An arginine on a loop, flanked by a largely hydrophobic patch of helices, marks the binding site on this target, a ribosomal protein L7Ae-like RNA K-turn-binding protein from the Terrabacteria group. Nothing here comes from experiment: the structures and all effects on binding are computed predictions.

The target sequence: MDKILSNLGLCARARGLVDGTDIVCSQMADHKIKLVFLAKDASENTKKKIRNKANYYNVEVQESYSSIELSSAIGKENRMVVGISNESFLKILKK

The starting design, a 64-residue minibinder: MSAEEILSKFDPETRKEIEEIKYDAKQMGLTKEEWKFLAVQIVKSREKNPKKREKYIKLINQLP

Co-folded model of the target and the binder:
């Protein structure tokens, strides 16, 4: 498994992330999101929504992984959007 | 205090999660500081009683 995806799984188990388009957008507006993973196979509407919100709130978006890769890493199904909620989790993720 | 003595003070489900995150974090090359940070976050999310939560965090920091 990719190192970033494996570390994402550790963050999920430590409750360091949120998933779901609406939840991630809401928490970006609350300045609680440090990085967003957006599935490269998400719908164009989902991509537009996430990209626009992230640009407005100055949040980095990473689009290198598919929904299957993201969902498997966090132990869920059909997840298009994952947000990292803490700077310390972000540091662990980028190791 | 030995790792077993410390771990015996957690409820079984919390102990299991701490042991699993420690093992997996070590396989990923994370430092002791890093896996303990993850373990602390698990306790913060699971344990709602503030005094028990504080006790558990202190125990994690004592783990070898």
């Amino acid at each position: 498994m990719d190192k970033i995806l494996s570390n994402l799984g550790l963050c999920a188990r430590a409750r360091g992330l949120v998933d779901g388009t609406d939840i991630v957008c809401s928490q970006m507006a609350d300045h609680k999101i440090k990085l967003v993973f957006l599935a490269k196979d998400a719908s164009e509407n989902t991509k537009k929504k996430i990209r626009n919100k992230a640009n407005y709130y100055n949040v980095e978006v990473q689009e290198s992984y598919s929904s299957i890769e993201l969902s498997s890493a966090i132990g869920k199904e059909n997840r298009m959007v994952v947000g990292i909620s803490n700077e310390s989790f972000l540091k662990i993720l980028k190791k | 205090m030995s790792a077993e003595e410390i771990l015996s003070k957690f409820d079984p489900e919390t102990r299991k999660e701490i042991e699993e995150i420690k093992y997996d974090a070590k396989q990923m090359g994370l430092t002791k500081e890093e896996w303990k940070f993850l373990a602390v976050q698990i306790v913060k999310s699971r344990e709602k009683n503030p005094k028990k939560r504080e006790k558990y965090i202190k125990l994690i920091n004592q783990l070898p």

That arginine is Arg15. The target's helices supply Leu10, Ala14, Phe89 and Ile92, with Lys3, Arg13 and the loop residue Lys95 adding positive charge. The binder meets them mainly through its second and third helices. Every substitution below is in the binder, and each variant is built on and compared with the best design so far.

What does p.Leu38Val + p.Gln41Tyr do? On the binder's third helix, Leu38 rests against the target's Leu10, Ala14, Phe89 and Ile92, and Gln41 against Ala14 and Phe89.

Prediction: The pair is expected to hurt badly, and no reliable bound structure emerges. Valine may leave a gap, or tyrosine may crowd the patch.

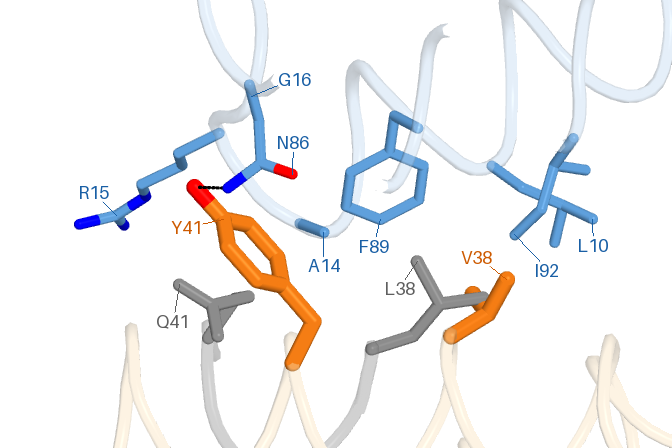
Substitutions p.Leu38Val + p.Gln41Tyr near target Leu10, Ala14, Phe89 and Ile92, with old side chains gray, new ones orange and target residues blue. Dashes in these pictures mark polar contacts in a single prediction; some don't hold up in repeat predictions, and the text doesn't count them.

How does p.Ala25Gln + p.Gln41Leu fare? Ala25, on the second helix, grazes the target's Leu10, while Gln41 lies against Ala14 and Phe89.

Prediction: It is far inferior by the score, again without a trustworthy placement. Position 25 may lack room for glutamine, or leucine may fit poorly at 41.

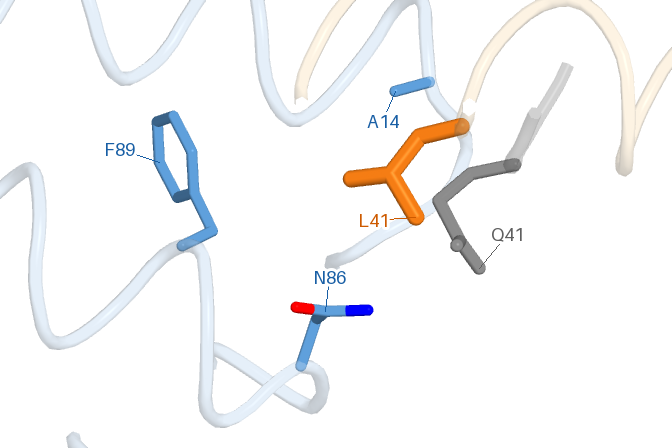
Substitution p.Gln41Leu beside target Ala14, Asn86 and Phe89.

What follows from p.Met28Glu? Met28, on the second helix, leans on the target's Lys3, Ser6 and Leu10.

Prediction: It is predicted to improve binding and is carried forward. Glu28 still touches Ser6 and Leu10, and makes a salt bridge and a backbone hydrogen bond with Lys3. A polar tip probably suits this edge of the site better than methionine.

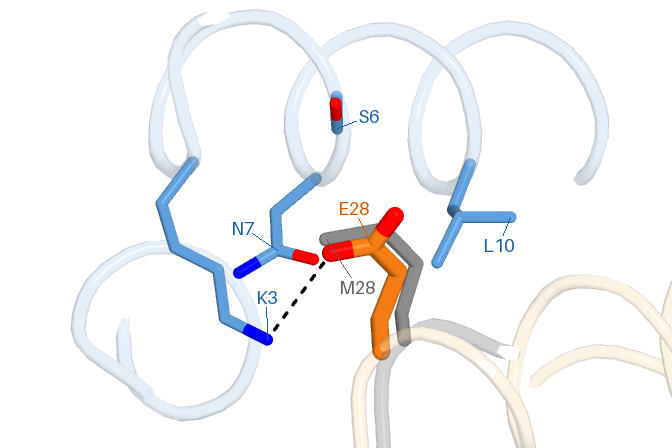
Substitution p.Met28Glu beside target Lys3, Ser6 and Leu10.

What about p.Thr31Ser + p.Ser45Ala? Thr31, in a binder loop, brushes the target's Lys95, and Ser45, on the third helix, sits against Arg15.

Prediction: The pair is expected to help, and both substitutions are kept. Ser31 has no lasting contact with the target, while Ala45 stays against Arg15. Alanine may steady the helix, though the credit cannot be divided.

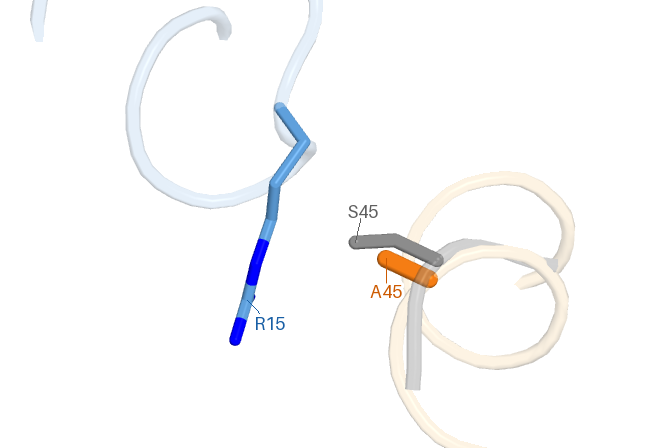
Substitution p.Ser45Ala beside target Arg15.

How does the interface take p.Phe37Tyr + p.Ala45Glu? Phe37, on the third helix, covers the target's Ser88, Phe89 and Ile92, and Ala45 adjoins Arg15.

Prediction: This variant is predicted to impair binding severely. Tyr37 loses Ile92, and Glu45 touches Arg15 without forming a salt bridge. The binder's Glu17 also loses its salt bridge to Arg15, and its Ile21 leaves Arg13. Either larger side chain could be shifting the fit.

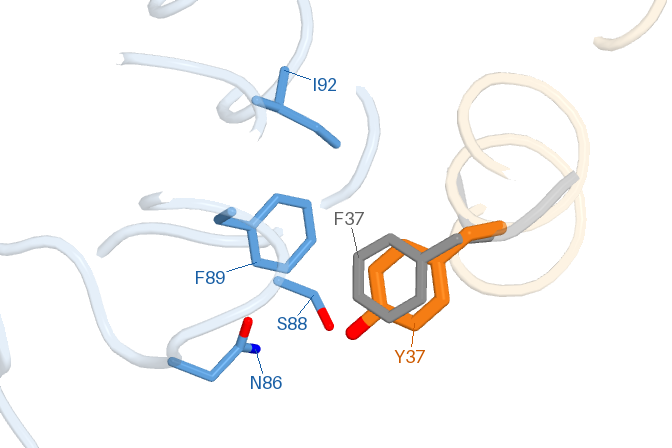
Substitution p.Phe37Tyr beside target Ser88, Phe89 and Ile92.

What happens with p.Gln41Asp alone? The glutamine spans the target's Ala14 and Phe89.

Prediction: The variant is far inferior by the score. Asp41 keeps Ala14 but loses Phe89, and the binder's Phe37 slips off Ile92, although its Glu20 gains a salt bridge to Arg13. Together with the tyrosine and leucine variants, this suggests a position that needs glutamine's particular reach and neutral polarity.

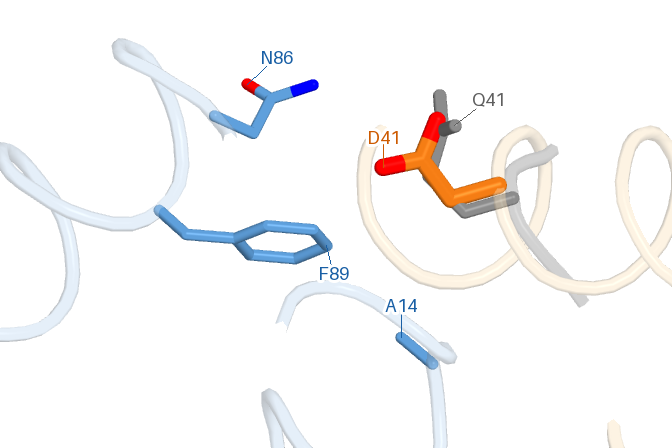
Substitution p.Gln41Asp beside target Ala14, Asn86 and Phe89.

What comes of p.Glu34Trp + p.Ala45Trp? Glu34, on the third helix, touches the target's Ile92 and forms a salt bridge with Lys95, while Ala45 meets Arg15.

Prediction: A large loss of binding is expected. Trp34 contacts Lys91 and Ile92 but gives up Lys95, and Trp45 lies against Arg15. The lost charge pair, the added bulk or both could be responsible.

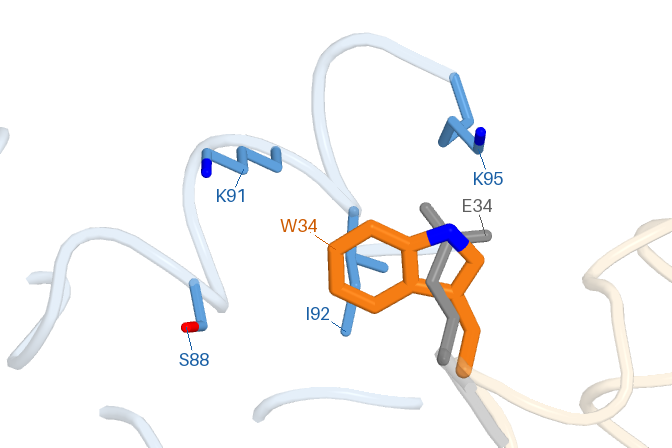
Substitution p.Glu34Trp beside target Lys91, Ile92 and Lys95.

Where does p.Glu28Gln + p.Ile60Val lead? Glu28 bonds to the target's Lys3 and touches Ser6 and Leu10. Ile60, on the fourth helix, makes no persistent contact with the target.

Prediction: This variant is superior by the score and becomes the best design so far. Gln28 retains only Leu10, and Val60 stays clear of the target. The contacts do not explain the gain, which could come from either substitution.

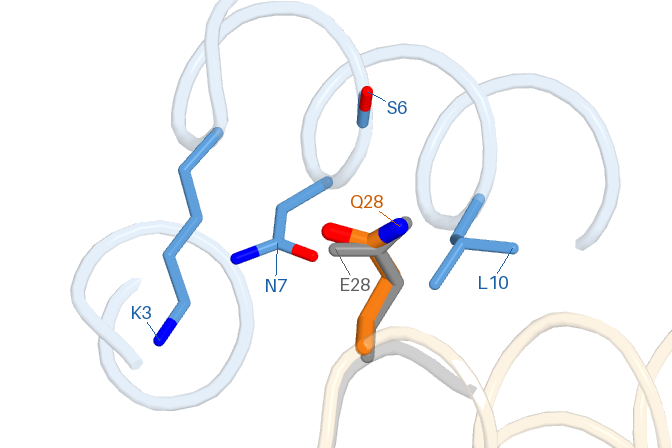
Substitution p.Glu28Gln beside target Lys3, Ser6 and Leu10.

What is the effect of p.Arg46Glu? Arg46, on the binder's third helix, holds its positive charge close to that of the target's Arg15.

Prediction: It is expected to hurt, even though Glu46 forms a salt bridge with Arg15. The contacts offer no explanation; perhaps arginine supports the binder's own structure.

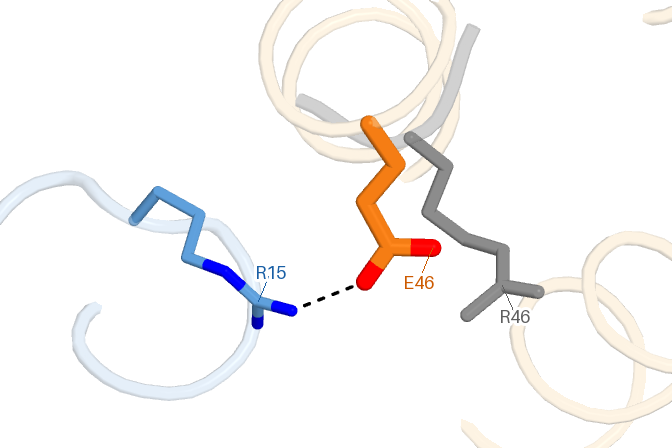
Substitution p.Arg46Glu beside target Arg15.

And p.Met1Pro + p.Arg46Glu? Met1, at the binder's amino terminus, does not engage the target, and Arg46 neighbors Arg15.

Prediction: The pair is predicted to impair binding. Pro1 remains uninvolved, and Glu46 again pairs with Arg15. The result resembles that of p.Arg46Glu alone, which is probably the cause.

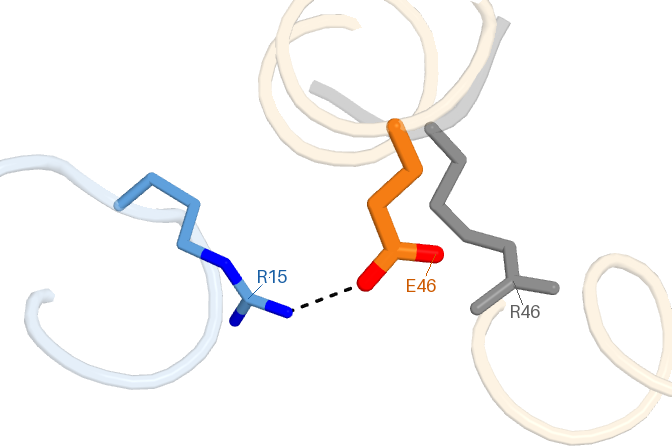
Substitution p.Arg46Glu next to target Arg15.

How does p.Gln28Glu + p.Arg46Glu compare? Gln28 rests on the target's Leu10, and Arg46 sits near Arg15.

Prediction: It is far inferior by the score. Glu28 touches Ser6 and Leu10 and regains the backbone hydrogen bond to Lys3, though not the salt bridge, while Glu46 pairs with Arg15. The drop exceeds that for p.Arg46Glu alone, suggesting that Glu28 adds a cost in this setting.

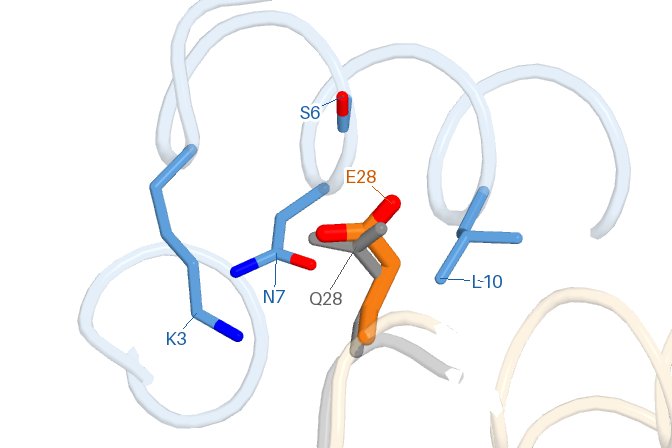
Substitution p.Gln28Glu beside target Lys3, Ser6 and Leu10.

What does p.Ile21Val change? Ile21, on the second helix, nestles against the target's Leu10 and Arg13.

Prediction: The substitution is expected to hurt. Val21, one carbon smaller, only skims both residues, so isoleucine's extra reach probably fills useful space.

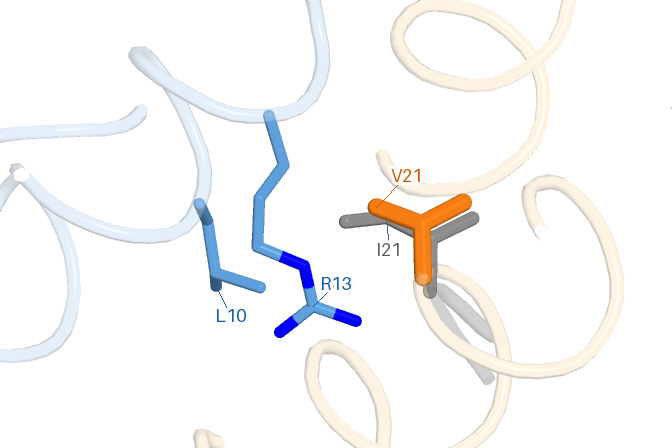
Substitution p.Ile21Val beside target Leu10 and Arg13.

What results from p.Ile21Val + p.Gln28Glu? Both original binder residues contact the target's Leu10, and Ile21 also meets Arg13.

Prediction: This variant is inferior by the score. Glu28 makes its salt bridge and backbone hydrogen bond with Lys3 and touches Ser6 and Leu10, but Val21 hardly reaches its partners. The added polar contacts apparently cannot make up for looser packing.

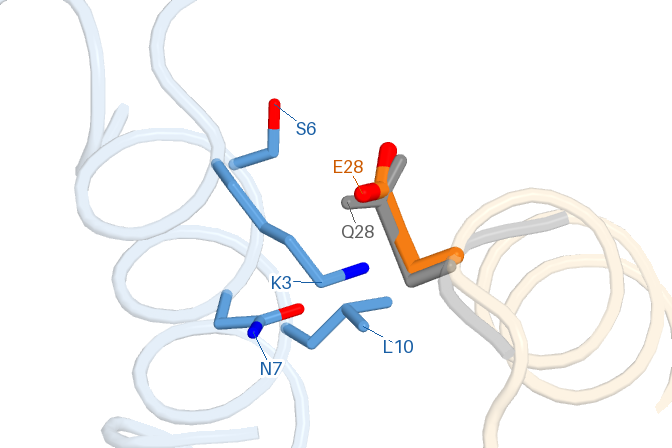
Substitution p.Gln28Glu next to target Lys3, Ser6 and Leu10.

How about p.Glu19Leu + p.Ile21Val? Glu19, on the second helix, has no regular partner on the target, whereas Ile21 has Leu10 and Arg13.

Prediction: The combination is predicted to impair binding. Leu19 finds no partner either, and Val21 keeps only a faint touch on Leu10. The shorter side chain at 21 is probably enough to account for this.

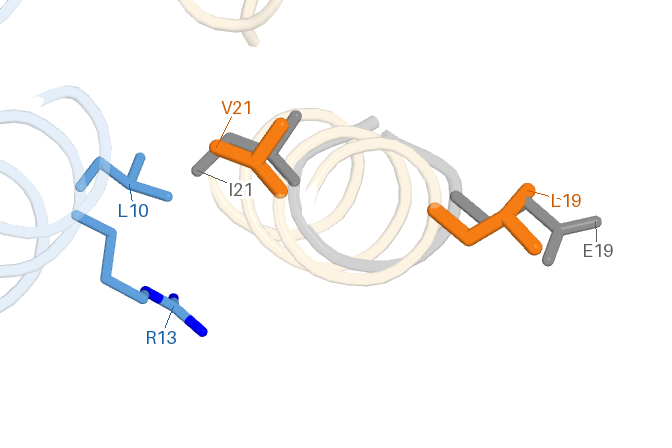
Substitutions p.Glu19Leu + p.Ile21Val with target Leu10 and Arg13.

What should we expect of p.Leu38Asp + p.Arg46Met? Leu38 now sits among the target's Ala14, Phe89 and Ile92, and Arg46 is near Arg15.

Prediction: It is expected to hurt greatly, and the binder cannot be placed with confidence. Burying aspartate's charge in a hydrophobic patch is the likelier cause, though Met46 may contribute.

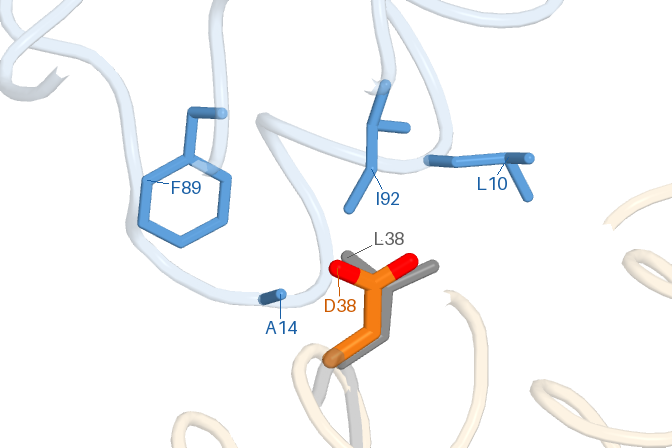
Substitution p.Leu38Asp, overlaid on the earlier design's pose, with target Leu10, Ala14, Phe89 and Ile92.

How does p.Glu20Thr + p.Ile21Val turn out? Glu20, on the second helix, lightly touches the target's Arg13, while Ile21 lies against Arg13 and Leu10.

Prediction: The pair is far inferior by the score. Thr20 only brushes Arg13, and Val21 only Leu10. The loss is larger than with p.Ile21Val alone, possibly because adjacent beta-branched residues, both poor helix formers, weaken the helix.

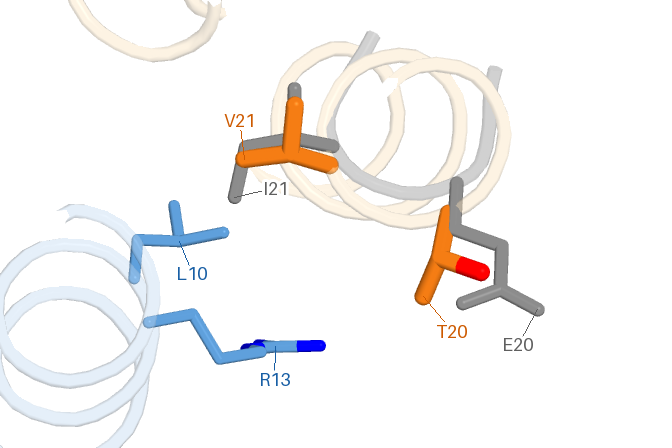
Substitutions p.Glu20Thr + p.Ile21Val with target Leu10 and Arg13.

What does p.Glu20Ser do by itself? The glutamate makes just a glancing contact with the target's Arg13.

Prediction: Binding is predicted to stay about the same, and the substitution is not kept. Ser20 forms a hydrogen bond with Arg13, which may merely offset the lost charge attraction.

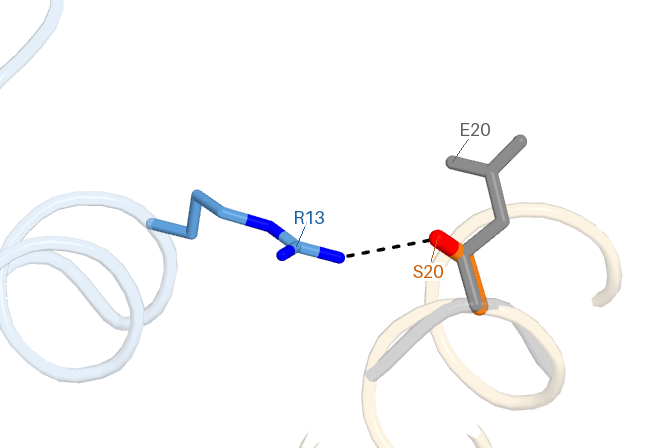
Substitution p.Glu20Ser beside target Arg13.

What is the outcome of p.Gly29Asp + p.Leu38Met? Gly29, in the loop between the second and third helices, stays off the target. Leu38 contacts its Ala14, Phe89 and Ile92.

Prediction: This variant is predicted to impair binding sharply. Asp29 makes no stable contact, and Met38 keeps leucine's partners and adds Leu10. However, the binder's Phe37 loses Ile92 and its Gln41 loses Ala14. Methionine may displace its neighbors, or the loop may need glycine's flexibility.

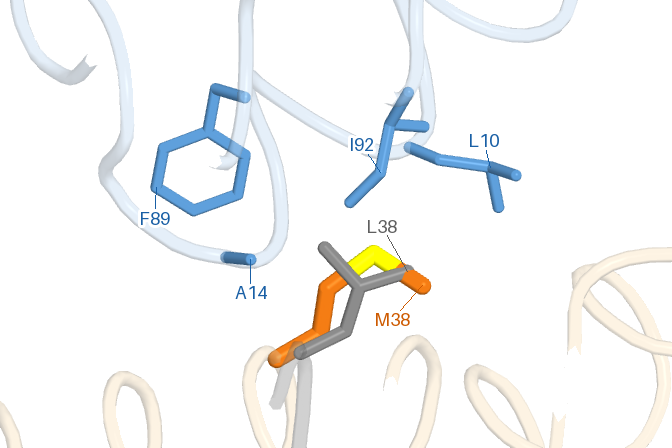
Substitution p.Leu38Met beside target Leu10, Ala14, Phe89 and Ile92.

What happens with p.Ala45Pro? The alanine sits on the third helix, against the target's Arg15.

Prediction: It is expected to hurt. Pro45 still touches Arg15, but the binder's Glu17 loses its salt bridge to that residue. Proline, lacking a backbone amide hydrogen, probably distorts the helix.

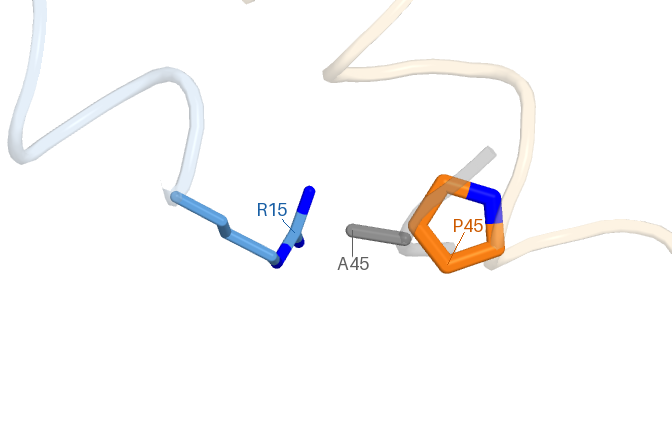
Substitution p.Ala45Pro beside target Arg15.

The best design overall carries p.Met28Gln + p.Thr31Ser + p.Ser45Ala + p.Ile60Val. It is far superior to the starting design by the score, and its interface is modelled with confidence.

The final sequence: MSAEEILSKFDPETRKEIEEIKYDAKQQGLSKEEWKFLAVQIVKAREKNPKKREKYIKLVNQLP

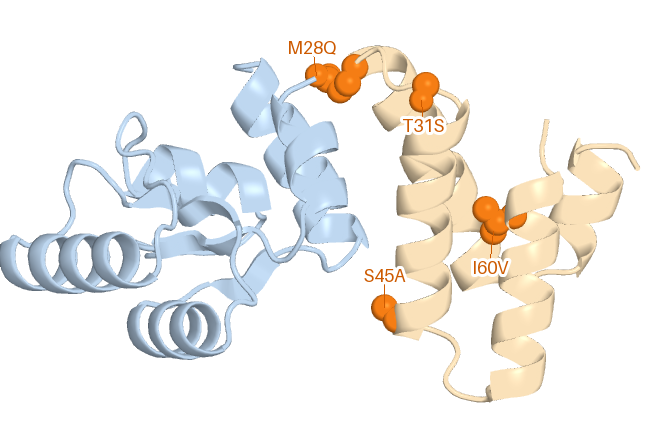
The whole final complex, with the target pale blue, the binder pale orange and side chains that differ from the start as orange spheres.

The predictions favor a binder that fits this target's hydrophobic patch closely. Phe37, Leu38, Gln41 and Ile42 together cover the target's Ala14, Phe89 and Ile92, and Ile21 reaches Leu10 and Arg13. The evidence is most direct for neutral glutamine at 41 and full-length isoleucine at 21, since Phe37 and Leu38 are changed only alongside other residues and Ile42 is untested.

Around that patch, the favored design pairs its acidic Glu17, Asp24 and Glu34 with the target's Arg15, Arg13 and Lys95, respectively. It has a polar side chain at 28, preferably glutamine, and a small, helix-friendly alanine at 45. The predictions argue against charge at 38 or 41, proline at 45 and, less certainly, large side chains at 45. They also favor arginine over glutamate at 46, so a new salt bridge is not enough by itself to improve predicted binding.